Biochemist: What surface does this minibinder cover on its target, the type VII secretion system protein EssD-like domain-containing protein from Lactobacillales?

The target sequence is: MIIIKGELKMFDFKQEITRSIGNANLNYQIDNVKLTDYQKYINVIQTGNIGNLKVKNQESSKIIKLQDISIGGTKSNVKKKIRNEIICIKETDDSCHLIARCLGGTNQQVNLFAGTRTLNRAIMNHVEKVVKNFIKASSTSVFYRVELVHEVQSQRVKKIEIIIVPLNSNVIPVKVEIFNV

The 63-residue starting binder is: MSEEERRLNEALRQYAESIARVVLAHGSAEDREELARMFRDLLRQVDDEEVKAHIRELIRRLQ

This is the structural model for those sequences.
Amino acid sequence: MIIIKGELKMFDFKQEITRSIGNANLNYQIDNVKLTDYQKYINVIQTGNIGNLKVKNQESSKIIKLQDISIGGTKSNVKKKIRNEIICIKETDDSCHLIARCLGGTNQQVNLFAGTRTLNRAIMNHVEKVVKNFIKASSTSVFYRVELVHEVQSQRVKKIEIIIVPLNSNVIPVKVEIFNV
Amino acid sequence: MSEEERRLNEALRQYAESIARVVLAHGSAEDREELARMFRDLLRQVDDEEVKAHIRELIRRLQ
């Protein structure tokens, strides 16, 4: 989709993600990104932390380009390592990607966390699909950042925060919060 | 210049452009002034001349 420039109402990440999820009772929230949040993400770019994960407060950022879309990765044994390094409170947890493989993420353990099936399959996968489809339709690159917020004094993820900023675009950026329940 | 450094400079330039476009399309005059102030601060931190020139152009567009 080449978005007709000047037709800002033609694409809205909040609307598209909400429609894709389809269930208003799930534990997520989507807000427009505030100007003060932009300053935070300038710092991430300037320090060169794009694509890097920090062990204690895992986060990852990537400029996702059209050429990154649909890159299939070879399966790896990363699920086994994740179970050894992350407290999986629930047997049914998924090995969730911070940045999805379809968006150019890796299967390395630094790009994975233990999340509920609801978080992964009912919410996060839809966010990823909407971003993927936007990039494919518009050829517009997206600054995409995922931050894990952990429970106090725990390796268990409490929620994730996803920032979606279309580049060279006037489409409104959004922040998606998804609770790991 | 290293490939990584070139990549980071391009990312910064594209991010600044996008913020400016959103504020120009949806922001108030107050939002435009605040972003211009942020970009002036950013100019003091950036070394790359092409990125600096782009940021200066964005400041002009915000006013």

Structural biologist: It covers a largely hydrophobic patch formed by a helix and nearby strands, plus an adjoining loop. The binder's first helix makes most of the contacts, while its second rests against the target helix. All structures and binding outcomes here are computed, not measured.

Biochemist: What does M38A do in the binder's second helix?

Structural biologist: M38 lies against target L35 and Q39. The swap is predicted to be deleterious. No reliable bound arrangement emerges, but alanine may be too short to reach the target helix.

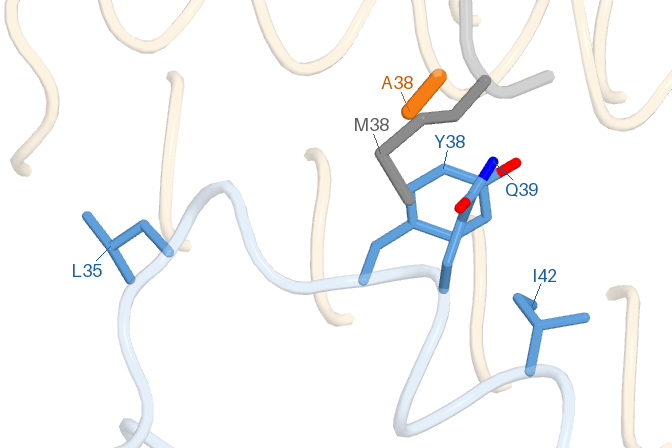
M38A is shown near target L35, Y38, Q39 and I42, with the old side chain gray, the new one orange and target residues blue. In every panel, a dashed line is a polar contact in that particular model; the text counts only contacts that most of the models share.

Biochemist: And S18W, in the first helix?

Structural biologist: Binder S18 hydrogen-bonds to the backbone of target P166 and N168 and touches L167. Predicted affinity is lower with tryptophan. The binder's placement becomes uncertain; the large ring probably cannot fit so close to the loop.

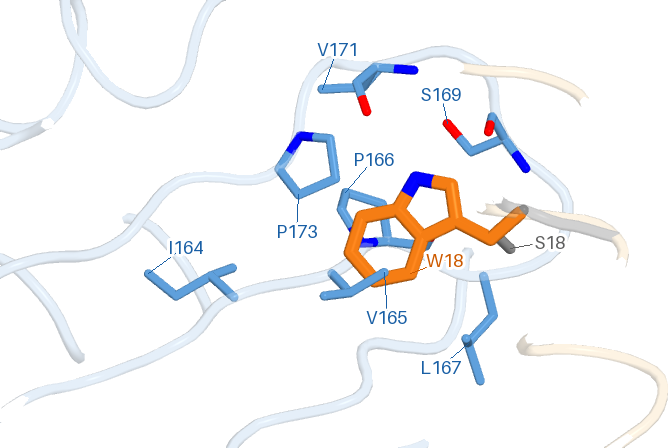
S18W is overlaid on the earlier pose, near target V165, P166, L167 and S169.

Biochemist: What about Q14R?

Structural biologist: Binder Q14 rests on L167 and N168 of the target loop. Arginine is disfavored by the calculation. Without a dependable complex, it is unclear whether length or charge is responsible.

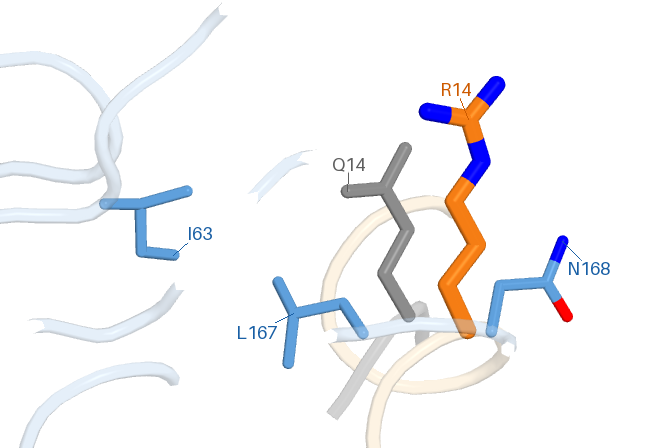
Q14R appears beside target I63, L167 and N168.

Biochemist: How does S18N fare?

Structural biologist: It replaces the same serine that bonds to the target loop's backbone, and it is expected to reduce affinity. The new contacts are uncertain. Since asparagine can also hydrogen-bond, both swaps here suggest that serine's small size matters.

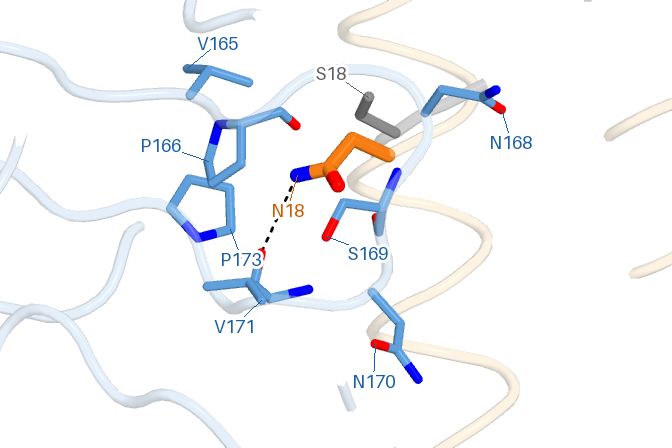
S18N is shown among target P166, N168, S169 and N170.

Biochemist: What happens with H26I?

Structural biologist: Binder H26 hydrogen-bonds to the backbone of target N170 and leans on I172. The swap is predicted to diminish binding. This design has no trustworthy placement, though isoleucine's side chain cannot supply that bond, which may contribute.

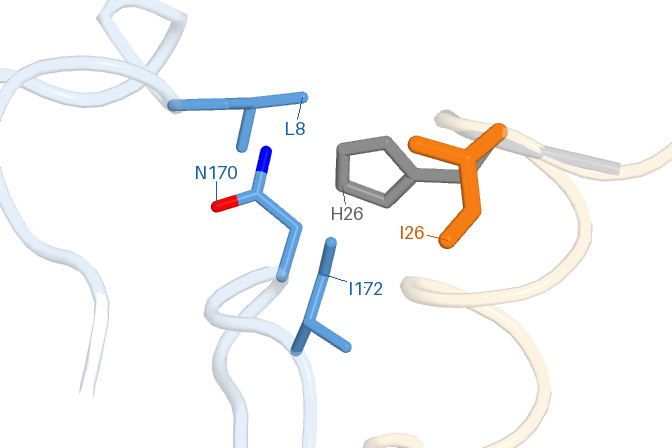
H26I is superimposed on the earlier pose, beside target L8, N170 and I172.

Biochemist: And L42M, in the second helix?

Structural biologist: Binder L42 touches target I42 and Q46. The swap is predicted to be neutral, so leucine stays. Methionine keeps I42 but loses Q46, and binder M38 parts from target L35. Those contacts may matter little, provided a hydrophobic side chain still covers I42.

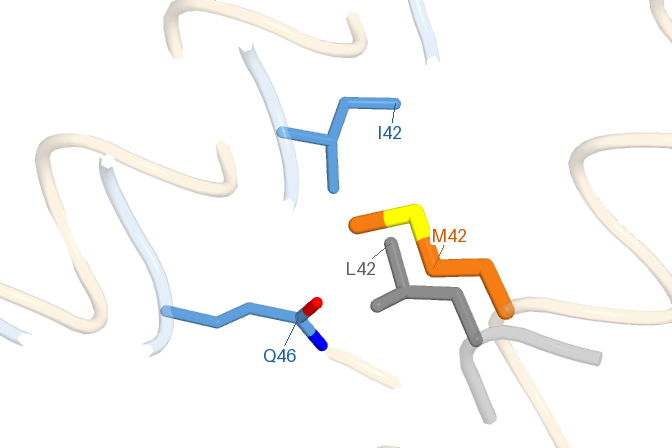
L42M is drawn with target I42 and Q46.

Biochemist: What does H26F give?

Structural biologist: Here phenylalanine replaces the histidine that meets target N170 and I172, and predicted affinity is lower. The complex is too uncertain to read. With isoleucine also disfavored, histidine's polarity seems more useful than hydrophobic bulk or a ring alone.

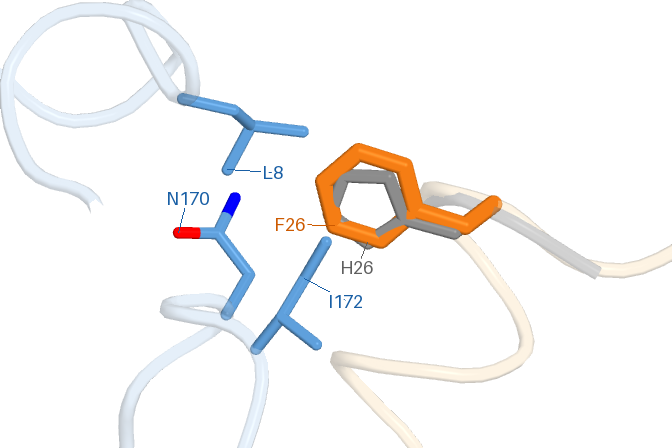
H26F is laid onto the earlier pose, near target L8, N170 and I172.

Biochemist: How about D31L?

Structural biologist: D31, in the binder's second helix, only grazes target L35. Leucine is predicted to be deleterious. No convincing pose results, and so faint an original contact does not explain the loss. The starting sequence remains the best design so far.

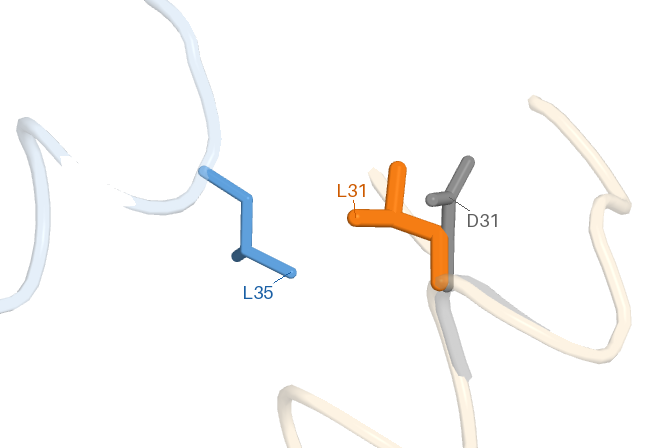
D31L is overlaid on the earlier pose, next to target L35.

Biochemist: What does L8R do?

Structural biologist: L8, early in the binder's first helix, sits against target G48. Arginine is predicted to boost binding and is carried forward. It contacts target Q46 instead; a long side chain with a charged tip plausibly suits this polar edge of the patch.

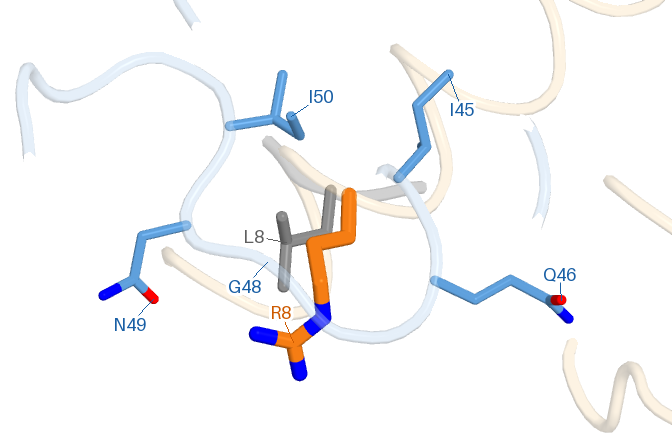
L8R is shown near target I45, Q46, G48 and N49.

Biochemist: And R8Y on that design?

Structural biologist: Binder R8 lies along target Q46. Tyrosine is expected to reduce affinity sharply, so arginine stays. The binder can no longer be placed with confidence. Perhaps this edge prefers flexibility and charge to either a rigid ring or the original leucine.

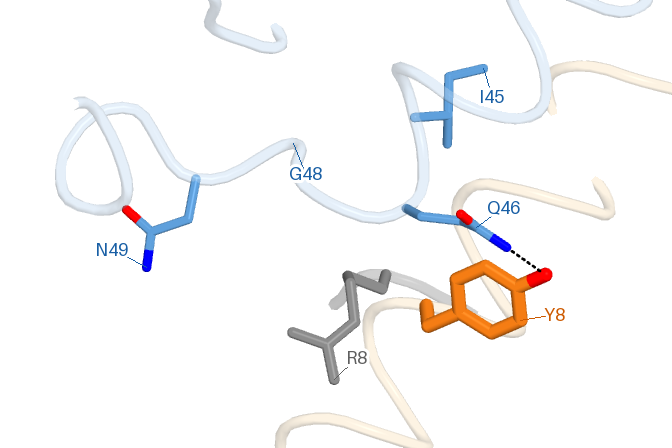
R8Y appears with target I45, Q46, G48 and N49.

Biochemist: What about Y15V?

Structural biologist: Binder Y15 nestles among target Y41, I42, I45 and V165 and hydrogen-bonds to the backbone of Y38. Valine is predicted to be neutral and is not kept. It touches target I45 and F143. Elsewhere, binder A11 gains target I63 and binder I19 gains target I42, while binder Q14 loses target N168. The new packing may offset the missing ring, and tyrosine's hydrogen bond looks dispensable.

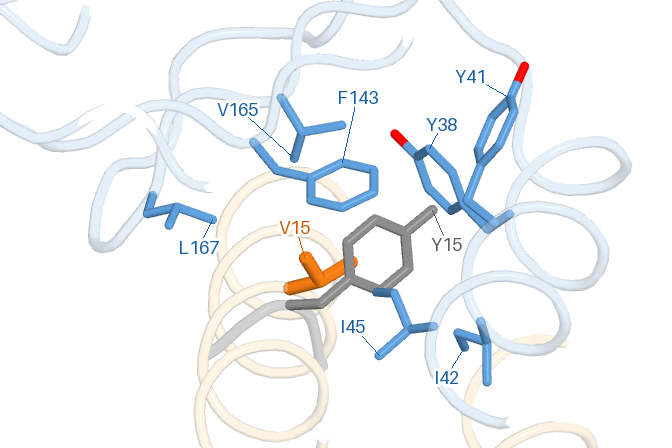
Y15V is shown among target Y38, Y41, I42, I45, F143 and V165.

Biochemist: And Y15F?

Structural biologist: This removes only the hydroxyl that bonds to target Y38. It is strongly favored by the calculation and joins R8 in the best design so far. Phenylalanine contacts target Y38, Y41, I42, I45, F143 and V165. Burying a hydroxyl in this hydrophobic pocket probably costs more than its bond repays. Valine would avoid that cost too, but fills less of the space.

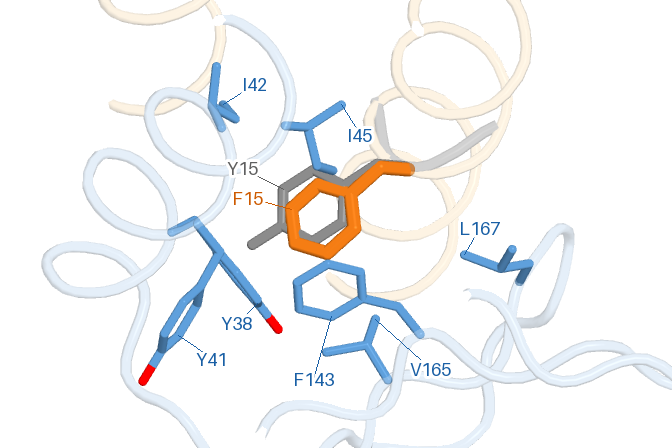
Y15F is drawn with target Y38, Y41, I42, I45, F143 and V165.

Biochemist: What does A16L do next door?

Structural biologist: Binder A16 has no consistent contact with the target. Leucine is predicted to be beneficial and is kept alongside R8 and F15. It reaches target I42, likely extending the hydrophobic interface. Binder Q14 gains a backbone-to-backbone hydrogen bond with target N168, and binder S18 bonds to the backbone of target S169, although binder M38 leaves target Y38 and Q39.

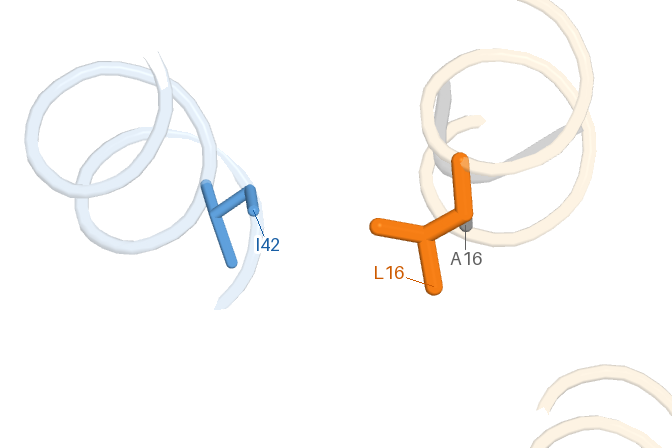
A16L is shown beside target I42.

Biochemist: How does F15W compare?

Structural biologist: Binder F15 now touches target Y38, Y41, I42, I45, F143, V165 and L167. Predicted affinity is far lower with tryptophan, so phenylalanine stays. The larger ring keeps those neighbors except L167, but the newly gained hydrogen bonds to target N168 and S169 disappear. Binder A25 picks up target N170, and binder M38 regains target Y38. Tryptophan may overfill the pocket and shift the helix against the loop.

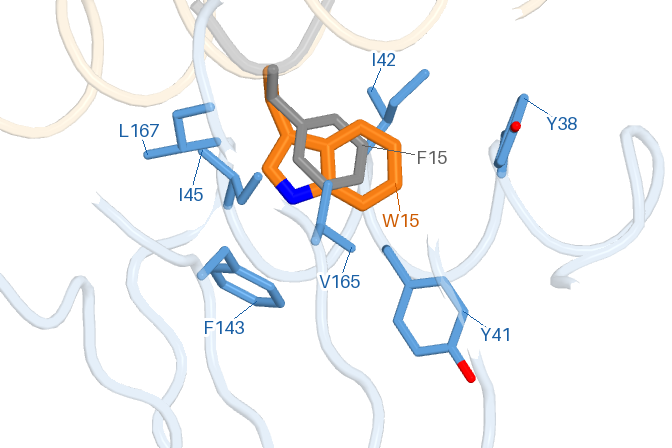
F15W appears among target Y38, Y41, I42, I45, F143, V165 and L167.

Biochemist: And I19F?

Structural biologist: Binder I19 sits against target Y38 and I42. The swap is predicted to diminish binding and is dropped. Phenylalanine keeps Y38 but trades I42 for P173. Target Y38 also loses binder F15 and gains binder M38, suggesting that the added ring disturbs the neighboring pocket.

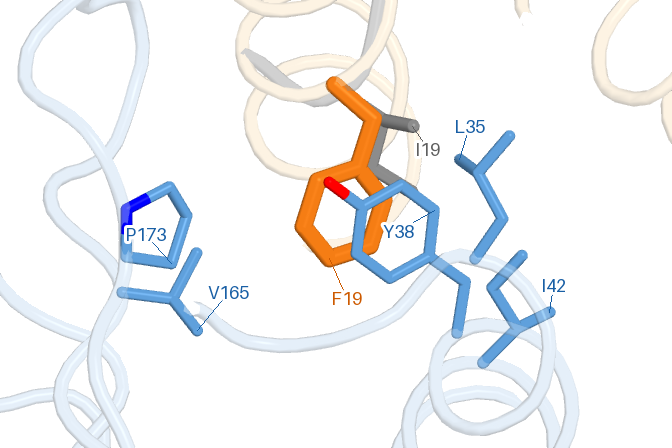
I19F is shown with target L35, Y38, I42, V165 and P173.

Biochemist: Which design is best overall?

Structural biologist: The one carrying L8R, Y15F and A16L. Its predicted affinity is far higher than the starting binder's, and its interface is modelled with confidence.

Its sequence is: MSEEERRRNEALRQFLESIARVVLAHGSAEDREELARMFRDLLRQVDDEEVKAHIRELIRRLQ

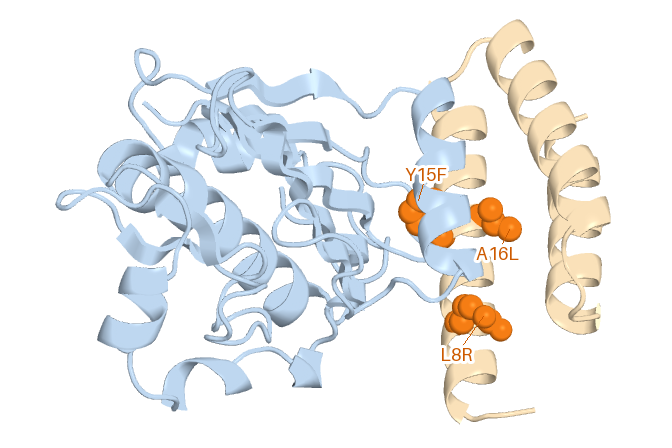
The final complex shows the target in pale blue and the binder in pale orange, with the L8R, Y15F and A16L side chains as orange spheres.

Biochemist: So what does this target want from a binder?

Structural biologist: The predictions favor a closely fitted hydrophobic center with polar edges. At binder position 15, they prefer phenylalanine for the pocket between the target's helix and strands. Around it they favor aliphatic side chains, with binder L16, I19 and L42 all covering target I42; methionine is tolerated at binder position 42.

Along the target loop, they favor a small hydrogen-bonding serine at binder position 18, and keeping Q14 and H26, although the histidine retains only its contact with target I172 in the final complex. Binder R21 also bonds to this loop, but no swap tests it. At the other edge they favor arginine at binder position 8, which ends up against target G48, so its benefit may not depend on Q46.

On the binder, the calculations advise against tryptophan at 15, phenylalanine at 19, larger residues at 18, tyrosine at 8, arginine at 14, hydrophobic replacements at 26 or 31, and trimming M38 to alanine.